# Designing a Binder for Peroxin-7, One Swap at a Time

Peroxin-7 helps bring certain enzymes into peroxisomes. The target here is a stretch of the protein from a fly of the group Acalyptratae, and the binder is a minibinder of 81 residues. Every structure and every outcome below was computed from modelled complexes; nothing was measured at the bench.

Target sequence: MQSKTHTTTDRHGYSLRFSPFEANYLLLATSQLYGLAGGGSLFLLSQNSTSDGQSPNLSELCRLEWSDGLFDVAWCPYAADVAATASGDGSLQIWSGLDAEAAEGQETPKQPLICLQEHKNEIYSLDWGEQWNYHTLLSASWDRTLKLWDCNRQHSITTFVNP

Starting binder: EELRFKRGGDPDKIDDFEIESLKPFDNPGEVVLRARLADGEVLEIVPNDDDTVTVTIYDADDNVLETKTKSLAFVESLFVA

Computed backbone of the complex, before any changes:
């Protein structure tokens, strides 16, 4: 029997995304206190059958922590274990190693591979897709801008003033 | 195919906060929101003069646990329909 850790606040889910490579995998971006304060967690979840085989359960394969809320998550369309998160501190994280081995024998805490800090305010939406080029990531922020990112750069390639 | 999952975190825990006072956010330098959190913690919001707010969390003994700066527009969106 395992005990659970008590916290003073609950986390609210903001984005849930199925893996484009592994149908059973999902990422869930969460924030404490609606993003006003506290941190955020990115959960890697797996759908699996119980021993009775009747219904899928969600199990937590790993959990990644960030120092501010996470409001969106996007799987990388060309690397099965990579995803980006949007944070309330205006930063965007690229995480790697998001697979079943991440859970095996691992003690958190994993750090992001890349952290991009150009937006001035909370990022609320990400899109990582082939609309332009599948190496391209798009972010939207409460700083009233959209930013276009190339995965191979340390900064945005284009900034649009958002309506 | 999107699953909306509101409950992130521990499903057996429910944390509420209770708003004790709230006033218009066009009062820079004043506490415009005070809310009680679990375990005697208090959250206060103070607007600044630059379209940001300062959010502070205090413990039950009035020690500062956390301070963060957030955009005014984001915070207003949480409290205005």
């Amino acid at each position: 029997m395992q005990s659970k850790t008590h916290t003073t606040t609950d986390r609210h889910g903001y984005s849930l995304r199925f893996s484009p490579f592994e149908a059973n995998y999902l990422l869930l971006a969460t924030s404490q206190l609606y993003g006003l304060a506290g941190g955020g967690s990115l959960f890697l979840l797996s759908q699996n059958s119980t021993s009775d085989g009747q219904s899928p359960n969600l199990s937590e394969l790993c959990r990644l922590e960030w120092s501010d809320g996470l409001f969106d998550v996007a799987w990388c369309p060309y690397a099965a274990d990579v995803a980006a998160t949007a944070s309330g501190d205006g930063s965007l994280q690229i995480w790697s190693g998001l697979d079943a081995e991440a859970a095996e024998g691992q003690e958190t805490p994993k750090q992001p591979l890349i952290c991009l800090q150009e937006h001035k305010n909370e990022i609320y939406s990400l899109d990582w897709g082939e609309q332009w080029n599948y190496h391209t990531l798009l972010s939207a922020s409460w700083d009233r801008t959209l930013k276009l990112w190339d995965c191979n750069r340390q900064h945005s390639i284009t900034t649009f003033v958002n309506p | 195919e999107e699953l909306r999952f509101k409950r992130g975190g521990d499903p057996d825990k429910i944390d509420d906060f209770e708003i004790e006072s709230l006033k218009p956010f066009d009062n820079p330098g004043e506490v415009v929101l005070r809310a009680r959190l679990a375990d005697g913690e208090v959250l206060e919001i103070v607007p600044n003069d630059d379209d940001t707010v300062t959010v502070t969390i205090y413990d039950a003994d009035d020690n500062v646990l956390e301070t963060k700066t957030k955009s005014l527009a984001f915070v207003e969106s949480l409290f205005v329909a």

## How the starting design sits

The binder covers a patch built mostly from target loops. At its centre, the target's L33, Y34, L36 and A37 offer a greasy surface, met by the binder's L37, F17, V55, I57, V75 and L78. Alongside, the binder's strand 5 brings polar and charged groups: E66, K68, K70 and S71 reach the target's G35, G38, S67, D68 and E122. At the far edge, the short helix sets A73, F74 and S77 against the target's W142, with F74 also touching F71.

Each trial changed one or more residues of the working design. A variant predicted to do better became the new working design; otherwise its swaps were dropped.

## Strand 5 and the loop at D12

Trial 1 was K68L. On strand 5, the binder's K68 formed a salt bridge with the target's D68, and its side chain hydrogen-bonded to the backbone of G38 and S67. The swap was predicted to diminish binding, so K68 stayed. In the shifted pose, L68 touched only A37, and the neighbouring E66 lost its contacts with A37 and G38. The likely reason is charge: leucine cannot pair with an acidic residue.

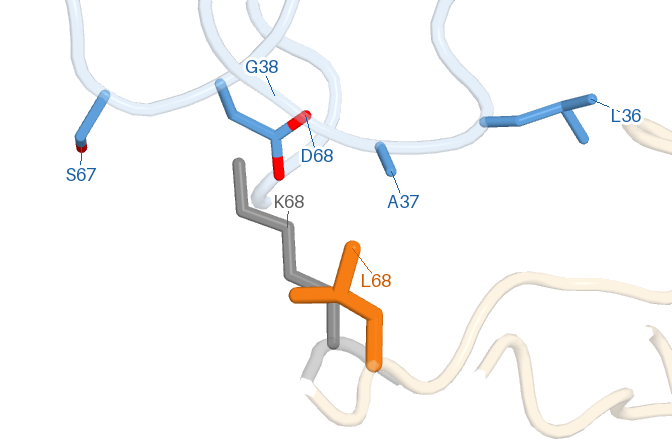
K68L in close-up, with the old side chain in gray, the new one in orange and the target's L36, A37, G38, S67 and D68 in blue. Each close-up shows one of several predicted models, with close polar atoms joined by dashes; the text follows the consensus of the predictions, so the two can differ.

Trial 2 was D12N, in a binder loop where D12 had no steady contact with the target. This variant was expected to be a stronger binder, and N12 was carried forward. N12 made no steady contact either, but the pose shifted and the binder's I45 came to rest against the target's L36. That extra greasy contact may have helped, though the contacts don't show how a swap at position 12 would bring it about.

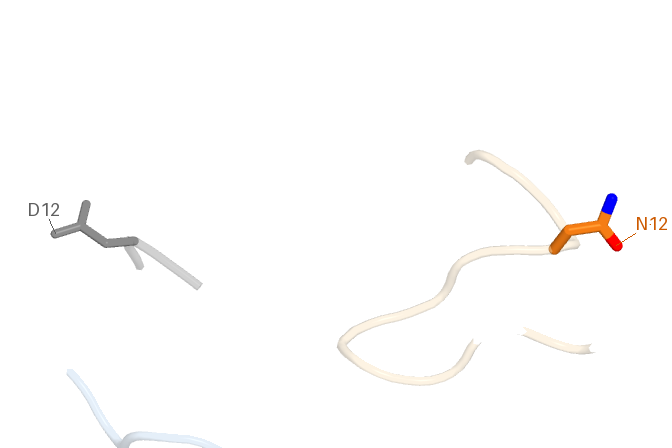
D12N, with the old binder laid onto the new pose and no target residue close enough to be drawn.

## Strand 4 and the end of strand 5

Trial 3 was V55M. V55 sits on strand 4, against the target's L36. The modelled interaction got weaker, and valine was kept. M55 still touched L36, but I45 lost its hold on the same residue. Methionine is longer and more flexible than valine, and may have crowded a spot that the two residues had shared.

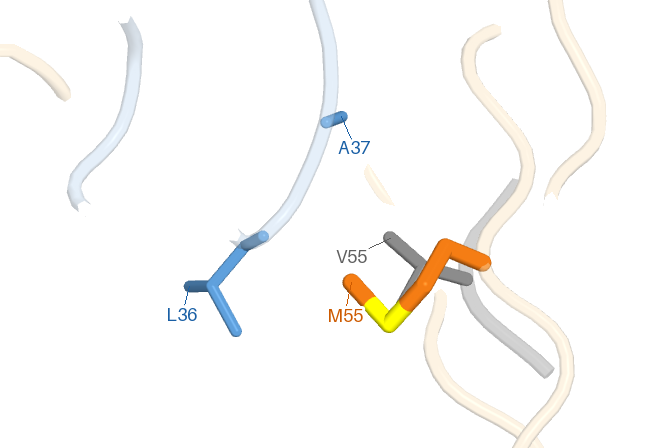
V55M beside the target's L36 and A37.

Trial 4 was S71Y, near the end of strand 5. S71 packed against the target's N121 and hydrogen-bonded to E122 through both its backbone and its side chain. The tyrosine variant was a poorer predicted binder, and S71 remained. Y71 lost both bonds to E122, touching N121 and K120 and hydrogen-bonding to the backbone of K120 instead. Next to it, K70 gave up a hydrogen bond to the backbone of G88 and its packing on E122, though it gained contact with L36. Tyrosine's bulk is the probable culprit, since serine is far smaller.

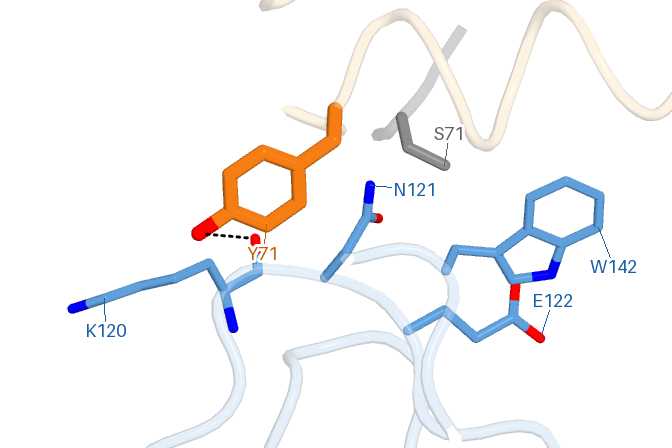
S71Y beside the target's K120, N121, E122 and W142.

## The chain's start and strand 3

Trial 5 combined E1G, at the very start of the chain, with V46E and P47L on strand 3. None of the three old residues had a steady contact with the target. Together the swaps were predicted to boost binding, and all three joined the working design. The new residues made no steady contact either, so the interface doesn't explain the gain, and nothing here shows which swap mattered.

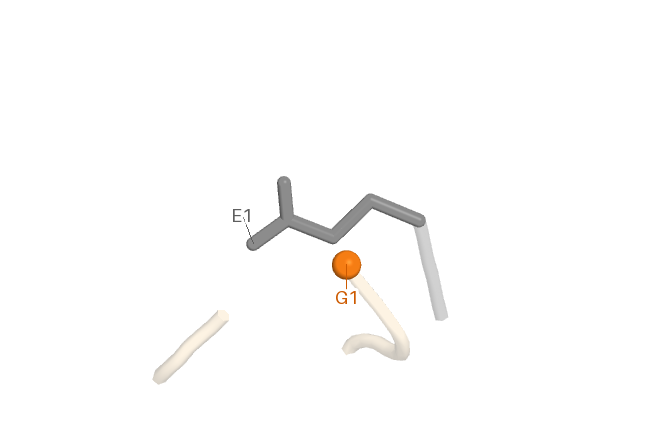
E1G at the start of the binder chain, with no target residue close enough to be drawn.

## From the D16 loop to the helix

Trial 6 combined D16K, K70L and F74R. D16, in a loop, only grazed the target's T9, D10, H12, L33 and Y34. K70 held a salt bridge with D68, hydrogen-bonded to the backbone of G35 and G88, and packed on E122. F74, on the helix, nestled among G35, F71, E122 and W142. The triple variant was expected to be a far weaker binder, and all three swaps were dropped. The model could not place it reliably on the target, so there are no new contacts to read. Losing K70's charge and F74's aromatic ring may both have hurt, but the trial can't separate them from D16K.

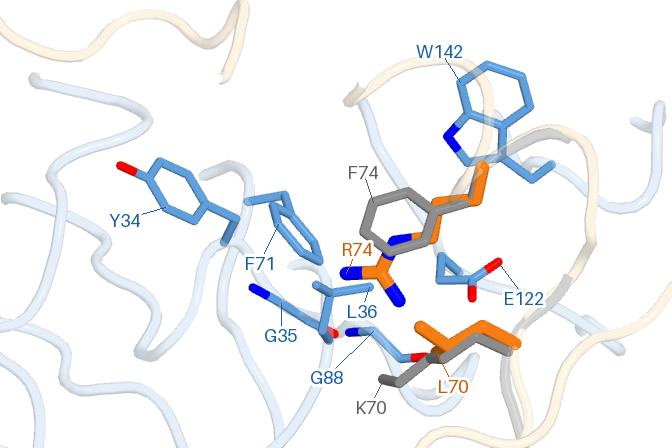
K70L and F74R, with the variant laid onto the earlier design's pose, beside the target's Y34, G35, L36, F71, G88, E122 and W142.

## The edge near L33, K4 and Y34

Trial 7 was L37N. On strand 2, L37 packed against the target's L33, one greasy side chain on another. The asparagine variant was a better predicted binder, and N37 was carried forward. N37 itself had no steady contact, and F17 lost its touch on Y34. In exchange, the binder's I14 reached L36, while D15 packed against H12 and hydrogen-bonded to it. Those new contacts may have more than repaid the lost one.

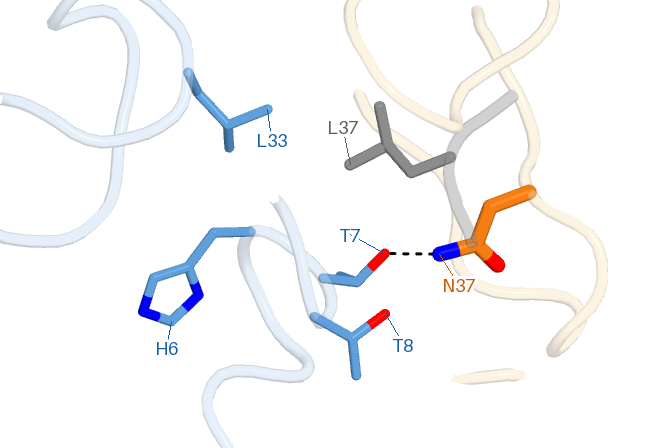
L37N beside the target's H6, T7, T8 and L33.

Trial 8 was L65K. L65, on strand 5, only brushed the target's K4. Predicted binding was essentially unchanged, and L65 was retained. K65 had no steady contact, which suits a position that had contributed little to begin with.

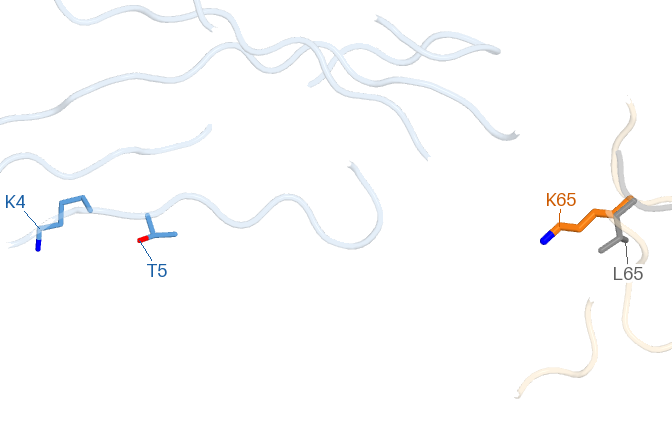
L65K beside the target's K4 and T5.

Trial 9 was G8P, in the loop where G8 skimmed the target's Y34. The model again saw no real difference, and the glycine stayed. P8 lost even that light touch, which had probably counted for little.

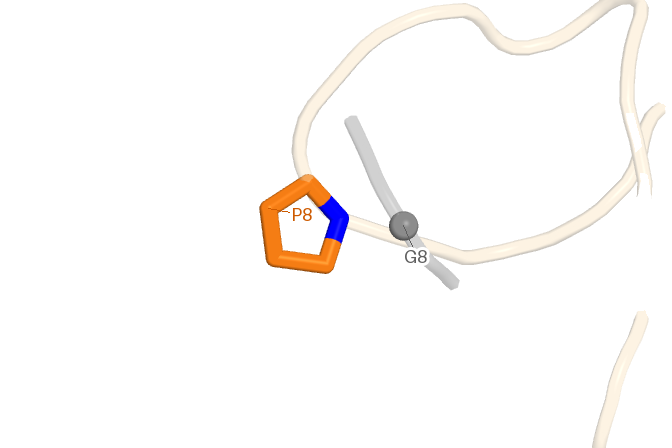
G8P, with the old binder laid onto the new pose and no target residue close enough to be drawn.

## F17, strand 5 and the helix

Trial 10 joined F17I, K70E and A73G. F17 packed on the target's L33, K70 kept its salt bridge with D68 and its bonds to the backbone of G35 and G88, and A73 leaned on W142. Together these swaps were predicted to reduce affinity severely, and none was kept. Once more, the model gave no dependable placement. K70E would set a negative charge near the negative D68, a plausible source of trouble, but the other two swaps can't be cleared.

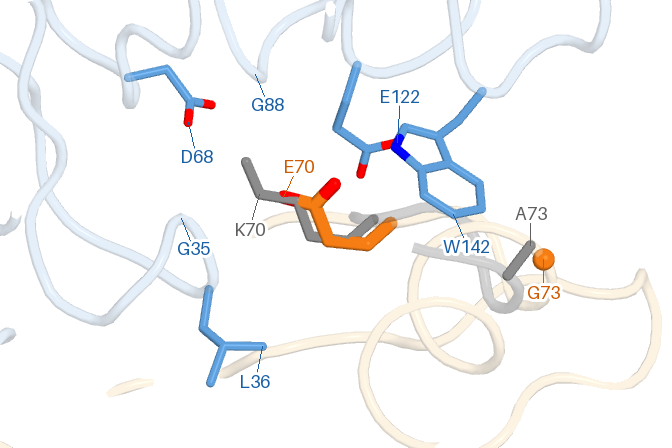
K70E and A73G, with the variant laid onto the earlier design's pose, beside the target's G35, L36, D68, G88, E122 and W142.

Trial 11 combined E66M, S71T and S77D. E66 packed on the target's A37, and its side chain hydrogen-bonded to the backbone of G38. S71 held N121 and E122 as before, and S77 rested on W142. The combination was expected to be a weaker binder, and the working design stood. M66 kept A37 but lost the bond to G38, which methionine's side chain is poorly suited to make. T71 kept S71's contacts and also packed on E122, D77 stayed on W142, and I14 came away from L36. The lost bond at E66 is one candidate cause, not a proven one.

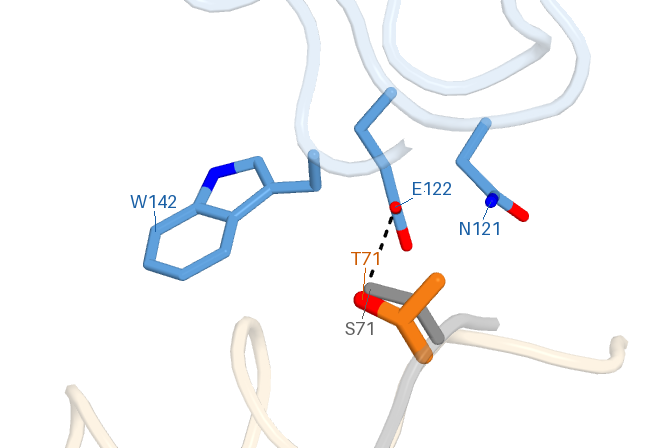
S71T beside the target's N121, E122 and W142.

## The greasy patch at L36 and A37

Trial 12 brought together G8Q, I45L and V55F. G8 grazed the target's Y34, while I45 and V55 both packed on L36. The modelled interaction became much weaker, and all three swaps were discarded. Q8 still grazed Y34 and F55 still met L36, but L45 lost its contact there, and L78 lost Y34. The larger phenylalanine may have disturbed the packing, though its effect can't be isolated.

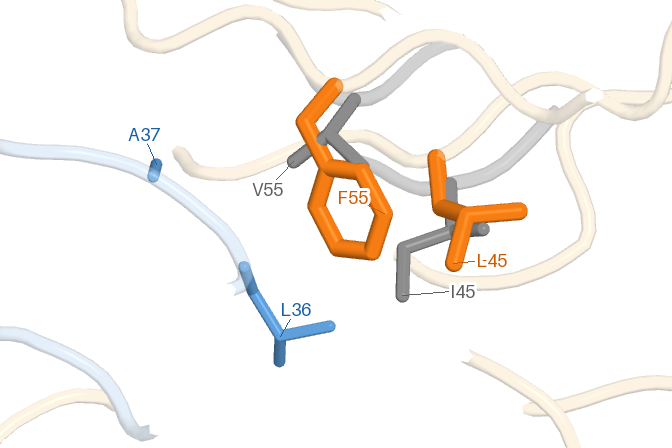
I45L and V55F beside the target's L36 and A37.

Trial 13 was I57V, on strand 4, where I57 packed on the target's A37. The predicted strength held level, and isoleucine was kept. V57 merely skimmed A37, and V55 lost L36. Valine is only slightly smaller and just as greasy, which may be why so little changed.

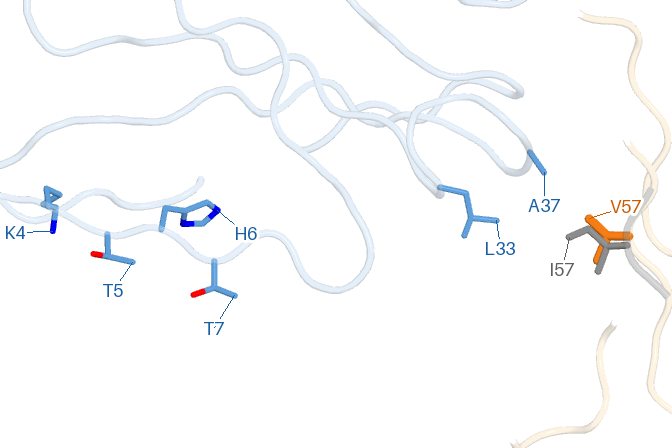
I57V beside the target's K4, T5, H6, T7, L33 and A37.

## The F17 loop and S71

Trial 14 was F17R, testing the loop residue that packed on the target's L33. It was predicted to bind about as well as before, so F17 stayed. R17 only brushed L33, I14 lost L36, and D15 no longer packed on H12. The contacts don't explain why these losses carried so little cost.

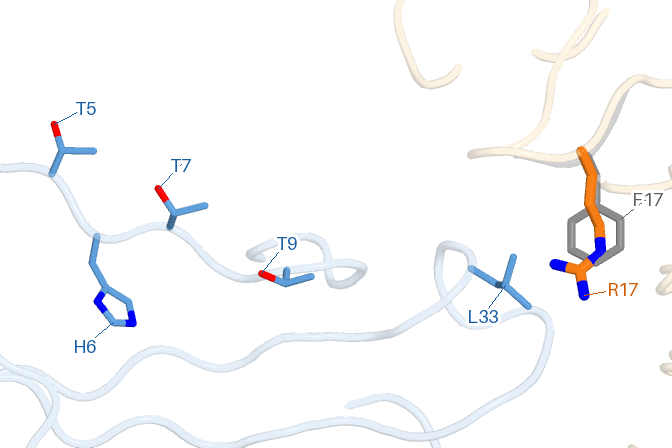
F17R beside the target's T5, H6, T7, T9 and L33.

Trial 15 was S71H, at the position that packed on N121 and bonded twice to E122. Histidine was expected to reduce affinity, and serine held its place. H71 still packed on N121 but lost both hydrogen bonds to E122, perhaps because its larger ring fits less easily there.

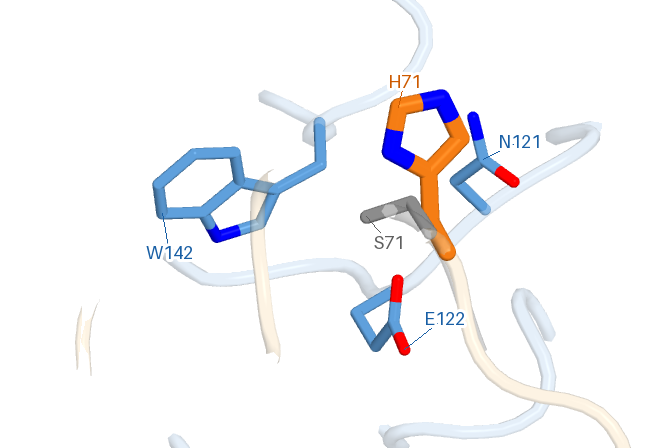
S71H beside the target's N121, E122 and W142.

## The best design

The overall best was the design from trial 7, carrying E1G, D12N, L37N, V46E and P47L. It is predicted to bind far better than the starting design.

Final binder: GELRFKRGGDPNKIDDFEIESLKPFDNPGEVVLRARNADGEVLEIELNDDDTVTVTIYDADDNVLETKTKSLAFVESLFVA

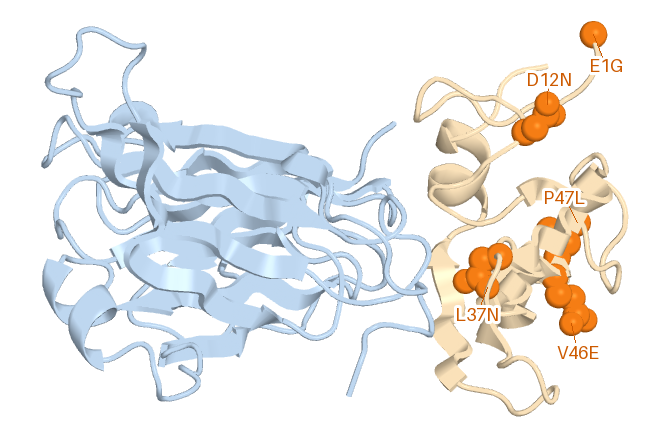
The whole final complex, with the target in pale blue, the binder in pale orange and the side chains that differ from the start as orange spheres.

## What this target wants from a binder

The predictions favor a positive charge facing the target's D68. Lysine at 68 is the clearer case, because K68L was tried alone; K70 is supported only by combinations that included other swaps. Beside them, E66 appears useful for its bond to G38, with the same caution.

At 71, they favor a small polar residue that can bond to E122. Tyrosine and histidine each did worse alone; threonine kept the contacts, but its trial included other swaps.

Against L36, they favor compact, greasy side chains: valine at 55, where methionine fell short, and probably isoleucine at 45. Position 57 accepts isoleucine or valine. On the helix, aromatic F74 seems well matched to F71 and W142, though its only test came in a group.

Positions 8, 17 and 65 look more forgiving, each having tolerated a single swap. Position 37 shows that a greasy contact isn't always worth keeping, and D12N that a residue away from the interface can matter. What to avoid, on these predictions, is losing the lysine charge near D68, placing bulk at 71, or crowding the patch around L36.